Mutating an antibody Fv against an archaeal Rieske domain-containing protein

The target, a Rieske domain-containing protein from Archaea: MRWIKTVNITDIKNEEIFSLDLEGREMMLIKKNTEVFALDRICTHERADLSMGFLNEDSVTCPLHLSQFEFETGKALNPPAEGSLKSYKVKIEENVIYVLVD

The starting Fv, with VH and VL each numbered sequentially: VH: EVQLVQSGAEVKKPGASVKVSCKASGYTSTILTIHWVRQAPGQGLEWIGGILAILGLPKYRQKFQGRVTMTADTSTSTVYMELSSLRSEDTAVYYCARFYIAEIDGELTFRFDVWGQGTLVTVSS VL: DVQVTQSPSSLSASVGDRVTITCRSSQSLLLLTGKQYLSWYLHKPGKAPQLLIYEASNRFSGVPDRFSGSGSGTDFTLTISSLQPEDFATYYCMQINYNPYTFGQGTKVEIK

Computed backbone of the complex, before any changes:
């Protein structure tokens, strides 16, 4: 496992989904107030790109089938998705966001 | 076939608010996702944000965060965009558009395929 | 934000001319799936924008064969093979790969 540098926290707007492709991983970063969450971007049900989805307070909603995934854990909160998104540990050092990958 | 019909033109003073409606008709089964785009005189097109109507979940371009509110009334298949604290630079034609989302043969497709006729909002003192 | 920049800003052409408009993205739009969510629109004053091309190269239903899209990564082209009287309009590219969604500045195609 190793930390990979991504972007500066100021490059991500609050409550927007920031898409990135990190070493062949289709991921997203979500900034909610002072916290940043890192998740797989592709929905587990139908491979929908969640960067085109919608946020509520603590989850992202896939606009294709309305499956919701919790930011912190990646947990699928309702059908039709049954599998969780992979969630990645995040650290912020000197305003730079790092994501822990395998 | 989906059609989007918007409310009529509005004239507002600086500091006021405007609320534009977008009524969808003709759709039969799919989730309605509506986005808003504007064009100021002599300018290009600018994306404002969108709303997932069934859940009332909006997303806004950061530039408009705090001044724009998008809501939906699913009983009438109508979405609304309200823009507050109007300035002269908000003078524009405002369009709603359906964000088409589908999976066809395991492949996703996304496009803005149906557009409303536009609503002119004029902000002048 | 991902910027998309069109060239030229305007052009003059005659009916029957071949017209080429380019769109350059500030970062690659080519996803690992091979998808590129780059669209082209036609826009006339007083009318709604009309979708011509989606996903870089797919012609939308009902759009005449003279319209085609091509390109990959950062460089995209809309081609009108034989310009018709109804094609005098402003054309926009738009990317929806990344938030916020962004349009090119437009290309006005005028009668010569």
């Amino acid at each position: 496992m190793r930390w990979i540098k991504t972007v500066n926290i100021t490059d991500i707007k609050n409550e927007e989904i920031f898409s990135l492709d990190l070493e062949g991983r289709e991921m997203m970063l979500i900034k909610k107030n002072t916290e940043v969450f890192a998740l797989d971007r592709i929905c587990t049900h139908e491979r929908a790109d969640l960067s085109m989805g919608f946020l509520n307070e603590d989850s992202v909603t896939c606009p294709l089938h309305l499956s919701q995934f919790e930011f912190e854990t990646g947990k699928a909160l309702n059908p039709p998705a049954e599998g969780s998104l992979k969630s990645y540990k995040v650290k912020i050092e000197e305003n730079v966001i790092y994501v822990l990958v395998d | 076939e989906v059609q989007l019909v918007q409310s009529g033109a509005e004239v507002k003073k600086p500091g006021a608010s405007v609320k534009v409606s977008c009524k969808a008709s003709g759709y039969t089964s799919t989730i309605l996702t509506i986005h808003w785009v504007r064009q100021a005189p002599g300018q290009g097109l600018e994306w404002i944000g969108g709303i997932l109507a069934i859940l009332g979940l909006p997303k806004y371009r950061q530039k408009f965060q705090g001044r724009v509110t998008m809501t939906a009334d699913t009983s009438t298949s109508t979405v609304y965009m309200e823009l507050s604290s109007l300035r002269s630079e908000d003078t524009a034609v405002y369009y709603c558009a359906r964000f088409y989302i589908a999976e066809i043969d395991g492949e996703l497709t996304f496009r803005f395929d149906v557009w409303g006729q536009g609503t002119l909002v004029t902000v002048s003192s | 934000d991902v910027q998309v920049t069109q060239s030229p800003s305007s052009l003059s052409a005659s009916v029957g001319d071949r017209v080429t408009i380019t769109c350059r993205s500030s970062q690659s739009l080519l996803l690992l799936t091979g998808k590129q969510y780059l669209s082209w629109y036609l826009h006339k004053p007083g009318k709604a924008p009309q979708l011509l091309i989606y996903e870089a190269s797919n012609r939308f239903s009902g759009v005449p064969d003279r319209f085609s899209g091509s390109g990959s990564g950062t460089d995209f082209t809309l081609t009108i093979s034989s310009l018709q009287p109804e094609d005098f309009a402003t054309y926009y590219c738009m990317q929806i790969n990344y938030n916020p969604y962004t349009f090119g500045q437009g290309t006005k195609v005028e009668i010569k």

Every structure and binding effect below is a computer prediction, with nothing measured.

1. Problem: VL Tyr98 in CDR-L3 rests against target Ser19. What does Y98W do? Solution: The modelled interface deteriorates, and the starting design remains the baseline. The variant has no reliable pose, so its contacts are unknown; the larger ring may be harder to accommodate.

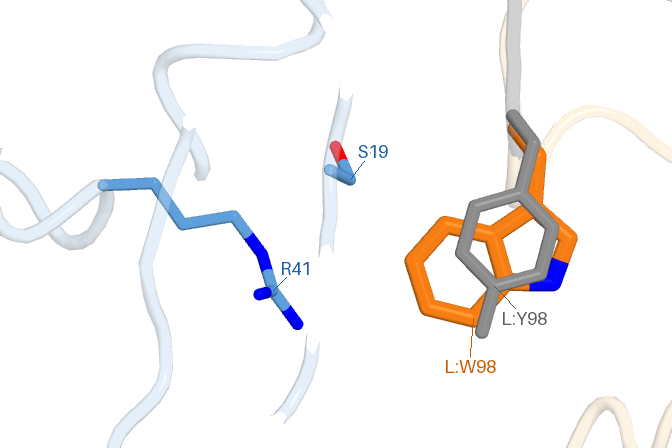
VL Y98W beside target Ser19 and Arg41, with the old side chain gray, the new one orange and target residues blue. Dashes in these pictures mark polar contacts in a single prediction; the description keeps to bonds found in a majority of the models.

2. Problem: VH Pro58 in CDR-H2 only grazes target Phe54. How does P58T fare? Solution: It comes out ahead in the prediction and joins the baseline. Threonine touches Phe54 just as lightly, so contacts do not explain the gain. Replacing proline may let the loop's backbone relax.

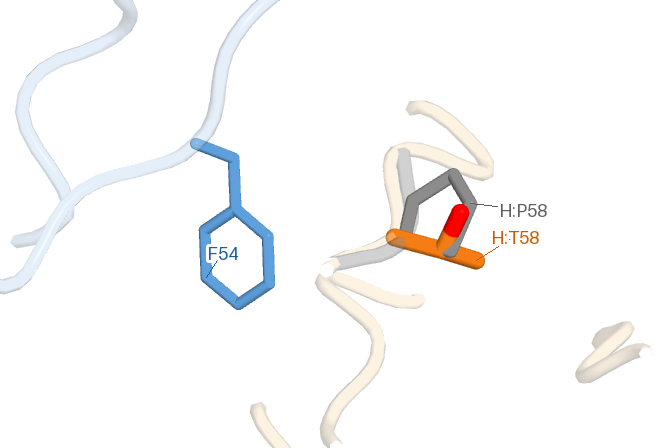
VH P58T beside target Phe54.

3. Problem: VL Tyr98 still lies against target Ser19. What follows from Y98D? Solution: The predicted effect is strongly negative, and no dependable pose emerges. With both tryptophan and aspartate falling behind, the site probably suits an uncharged ring of tyrosine's size.

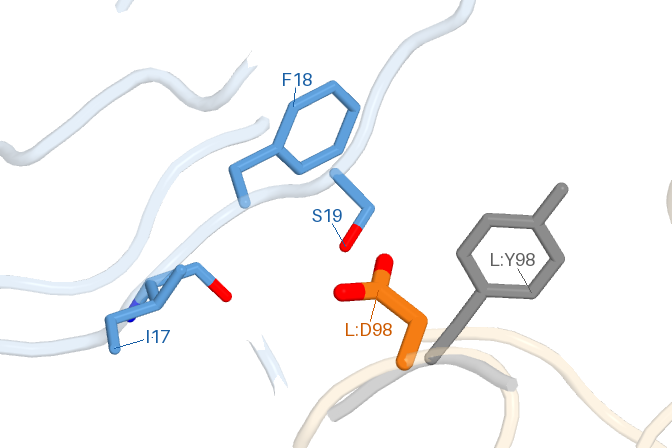
VL Y98D with target Ile17, Phe18 and Ser19.

4. Problem: VH Thr33 in CDR-H1 sits against target Phe54. What happens with T33Y? Solution: The variant scores far below the baseline. It cannot be placed on the target with confidence, but a plausible reason is that tyrosine needs much more room than this position offers.

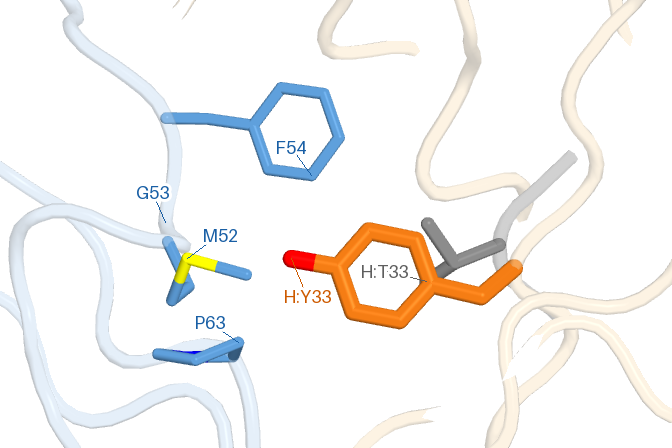
VH T33Y with target Met52, Gly53, Phe54 and Pro63.

5. Problem: VL Asn99 in CDR-L3 contacts target Glu16 and hydrogen-bonds to the target backbone at Ile17 and Ser51. What is the effect of N99T? Solution: The modelled interface deteriorates sharply. Threonine merely brushes Glu16 and Ile17, probably being too short to replace the amide's bonds. VL Ile96 also loses its packing against target Met52, and a new bond from VH Lys59 to the backbone of target Gly53 does not compensate.

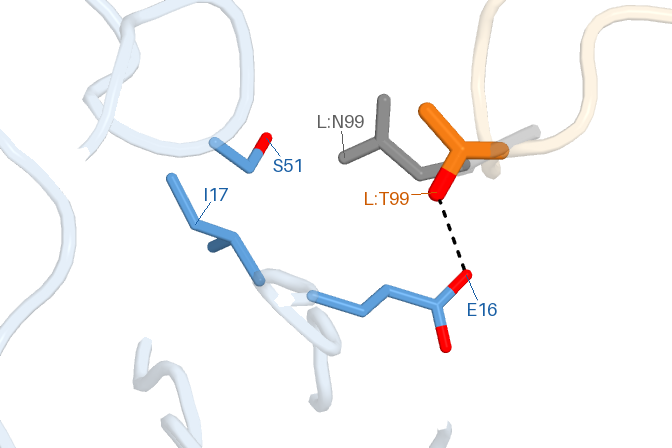
VL N99T with target Glu16, Ile17 and Ser51.

6. Problem: VH Leu108 in CDR-H3 lies against target Arg47 and Ala48. How does L108V compare? Solution: It comes out far ahead in the prediction and is carried forward. Valine keeps the contact with Ala48 and gives up the one with Arg47. A compact hydrophobic side chain may fit this surface with less strain, though the contacts alone do not explain so large a gain.

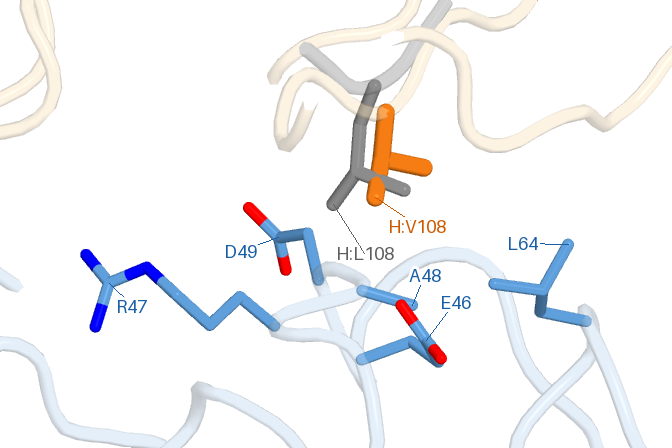
VH L108V with target Arg47, Ala48, Asp49 and Leu64.

7. Problem: VL Ile96 in CDR-L3 presses against target Met52. What does I96L change? Solution: The predicted effect is negative. Leucine hardly reaches Met52, suggesting that isoleucine's branching places its carbons better. Elsewhere, VH Phe110 loses target Asp49, while VH Ile31 and Ile54 pick up target His65 and Leu66, respectively.

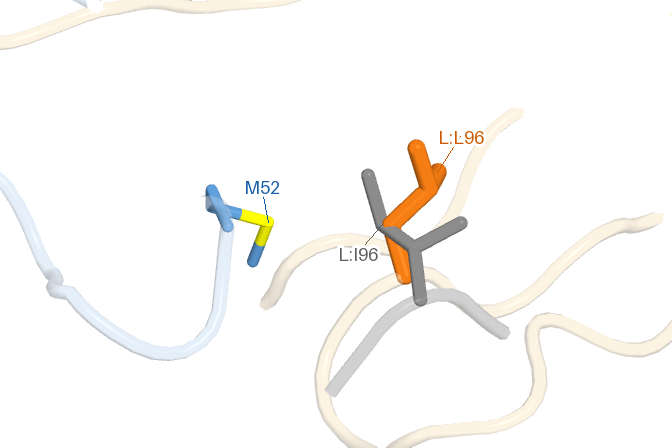
VL I96L beside target Met52.

8. Problem: VH Val108 contacts target Ala48. Where does V108R leave the design? Solution: Far below the baseline in the prediction. Arginine forms a salt bridge with target Glu26 and touches target Ile42, Ala48 and Asp49, but brings its positive charge near target Arg47. VH Ile54 gains target Leu66, while VL Asn99 loses its bond to target Ser51. Repulsion and bulk probably outweigh the salt bridge, consistent with valine's lead over leucine.

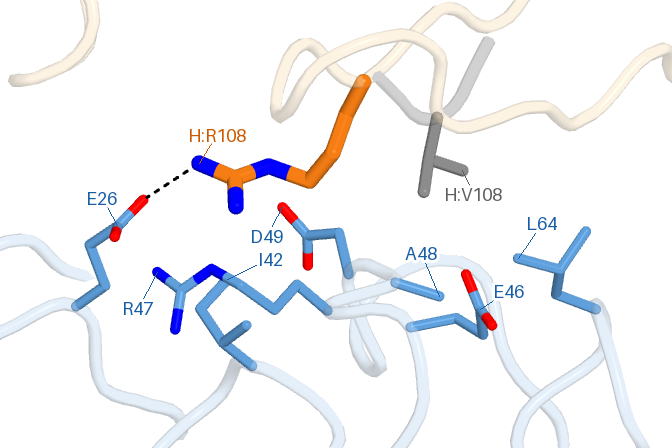
VH V108R with target Glu26, Ile42, Arg47, Ala48 and Asp49.

9. Problem: VH Leu52 in CDR-H2 spans target Phe54 and Leu66. What comes of L52S? Solution: The modelled interface deteriorates greatly. Serine retains only Phe54, and VL Asn99 loses its bond to target Ser51. Although VH Leu55 now meets Leu66 and VH Phe110 meets target Pro63, a small polar residue likely leaves this hydrophobic patch poorly filled.

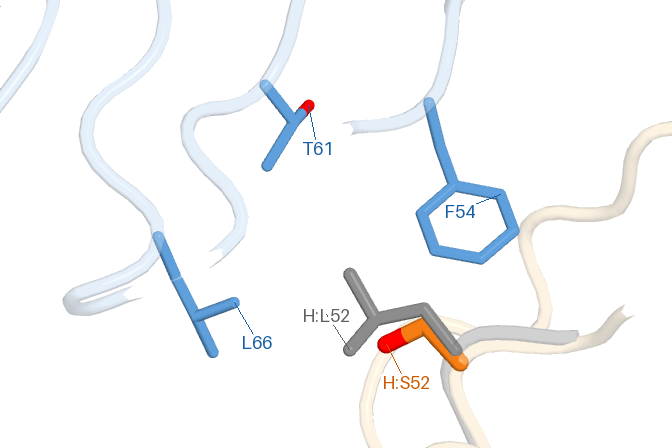
VH L52S with target Phe54, Thr61 and Leu66.

10. Problem: VH Ile101 in CDR-H3 nestles against target Pro63 and Leu64. How does I101R fare? Solution: It comes out far behind in the prediction, with no trustworthy pose from which to read contacts. A long, charged side chain is presumably a poor partner for these nonpolar residues.

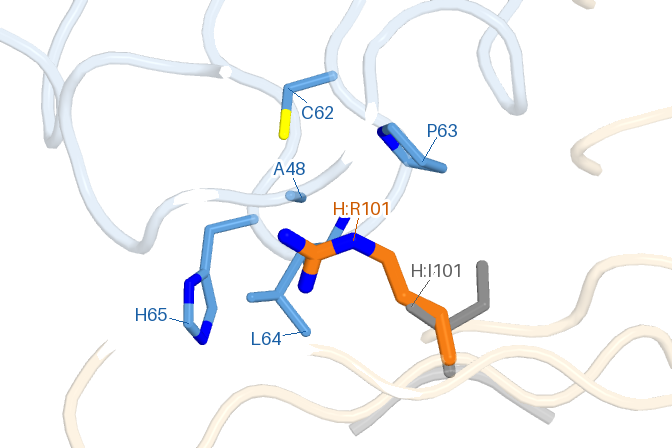
VH I101R laid onto the baseline's pose, with target Pro63, Leu64 and His65.

11. Problem: VL Thr33 in CDR-L1 makes glancing contact with target Glu26 and Ile42. What does T33S do? Solution: The modelled interface improves, and the mutation enters the baseline. Serine skims only Glu26, so no new contact accounts for the gain. Dropping a methyl group while keeping the hydroxyl may help the loop settle.

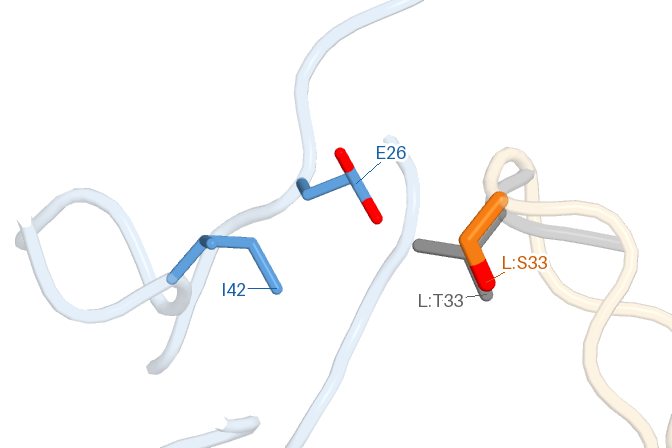
VL T33S with target Glu26 and Ile42.

12. Problem: VH Phe110 in CDR-H3 rests on target Asp49 and Met52. What is the effect of F110Y? Solution: The variant scores about level with the baseline, which keeps phenylalanine. Tyrosine holds on to Met52 and hydrogen-bonds to the backbone of Asp49, but VL Asn99 loses its bond to target Ser51. The two changes may cancel.

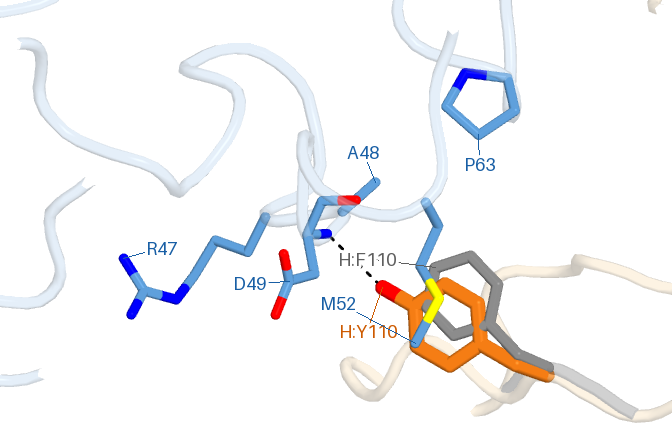
VH F110Y with target Asp49, Met52 and Pro63.

13. Problem: VL Asn97 in CDR-L3 lightly touches target Ser19 and Ser51. What happens with N97L? Solution: The design comes out behind in the prediction. Leucine packs against Ser19 and VL Tyr98 reaches target Phe18, yet VL Asn99 loses its bonds to target Ile17 and Ser51. The added packing seems to be worth less than those backbone hydrogen bonds.

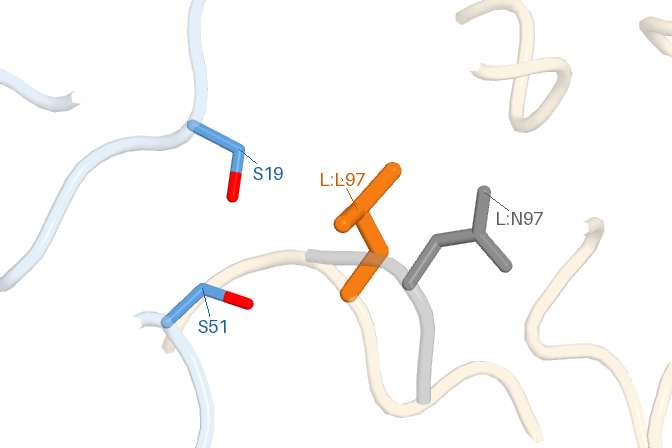
VL N97L with target Ser19 and Ser51.

14. Problem: VH Gly50 in CDR-H2 is just within reach of target Phe54. How does G50F compare? Solution: It scores far below the baseline, and its placement on the target is uncertain. Glycine has no side chain, so a phenyl ring here probably crowds Phe54 or the neighbouring binder loops.

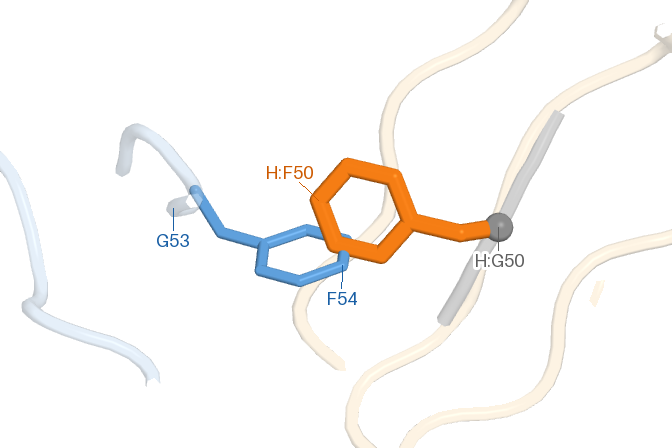
VH G50F laid onto the baseline's pose, with target Gly53 and Phe54.

15. Problem: VL Tyr37 in CDR-L1 leans on target Met52. What follows from Y37L? Solution: The predicted effect is large and negative. Leucine scarcely meets Met52, VL Ile96 also loses its packing there, and VL Asn99 loses its bond to target Ile17. Contacts from CDR-H2 to target Thr61 and Leu66 shift as well. The aromatic ring likely helps hold the pocket around Met52 together.

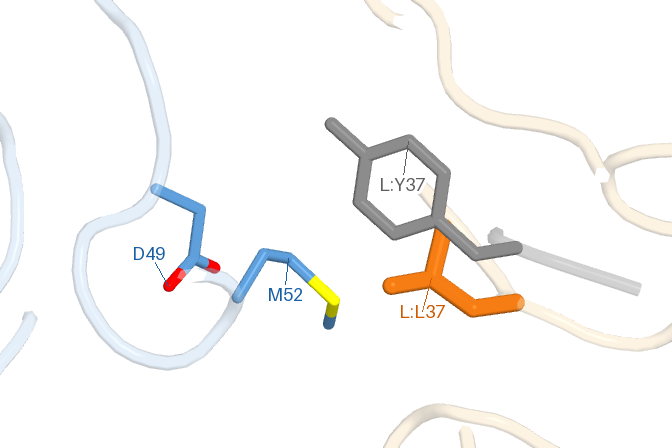
VL Y37L with target Asp49 and Met52.

16. Problem: VH Leu52 lies across target Phe54 and Leu66. What does L52K do? Solution: The modelled interface deteriorates severely. Lysine keeps both contacts, touches target Pro63 and hydrogen-bonds to its backbone. VH Phe110 also reaches Pro63, while VL Asn99 loses its bond to target Ser51. Burying a charge is probably costly, and together with serine's result this suggests that the position needs a hydrophobic side chain.

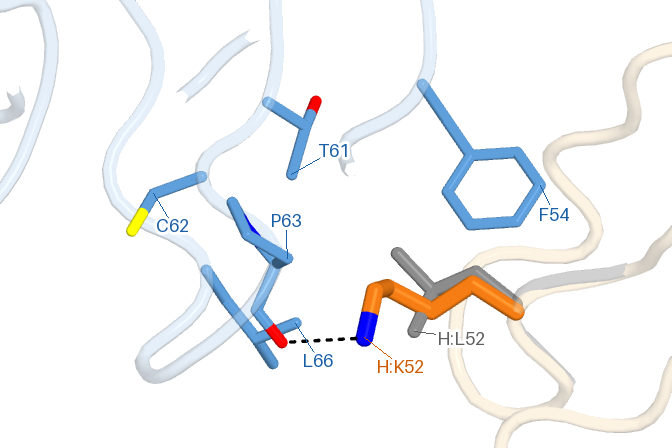
VH L52K with target Phe54, Pro63 and Leu66.

The best design of the series carries VH P58T, VH L108V and VL T33S, and comes out far ahead of the start in the prediction: VH: EVQLVQSGAEVKKPGASVKVSCKASGYTSTILTIHWVRQAPGQGLEWIGGILAILGLTKYRQKFQGRVTMTADTSTSTVYMELSSLRSEDTAVYYCARFYIAEIDGEVTFRFDVWGQGTLVTVSS VL: DVQVTQSPSSLSASVGDRVTITCRSSQSLLLLSGKQYLSWYLHKPGKAPQLLIYEASNRFSGVPDRFSGSGSGTDFTLTISSLQPEDFATYYCMQINYNPYTFGQGTKVEIK

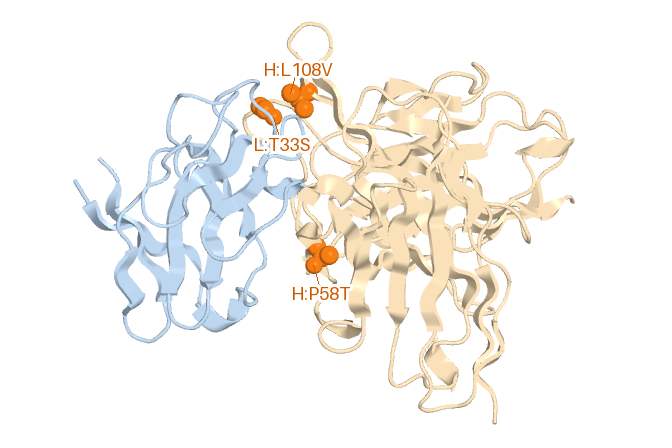
The whole final complex, with the target pale blue, the binder pale orange and the side chains that differ from the start as orange spheres.

Against this target, the predictions favor closely fitted hydrophobic packing supported by hydrogen bonds to the target backbone. Target Met52 is best met by aromatic VL Tyr37 and branched VL Ile96, alongside VH Phe99 and Phe110, where tyrosine does about as well at 110. Target Phe54 and Leu66 suit leucine at VH 52, with small residues at VH 33 and 50. Target Ala48, Pro63 and Leu64 suit nonpolar VH Ile101 and compact VH Val108. In CDR-L3, the predictions favor Tyr98 against target Ser19 and the Asn99 amide bonded to target Ile17 and Ser51. Where contact is light, they prefer threonine at VH 58 and serine at VL 33.

The predictions disfavor charges at VH 52, 101 and 108 or VL 98, large rings at VH 33 and 50, and mutations that gain packing at the expense of the VL Asn99 bonds. Extra contacts, even a salt bridge, do not guarantee better predicted binding.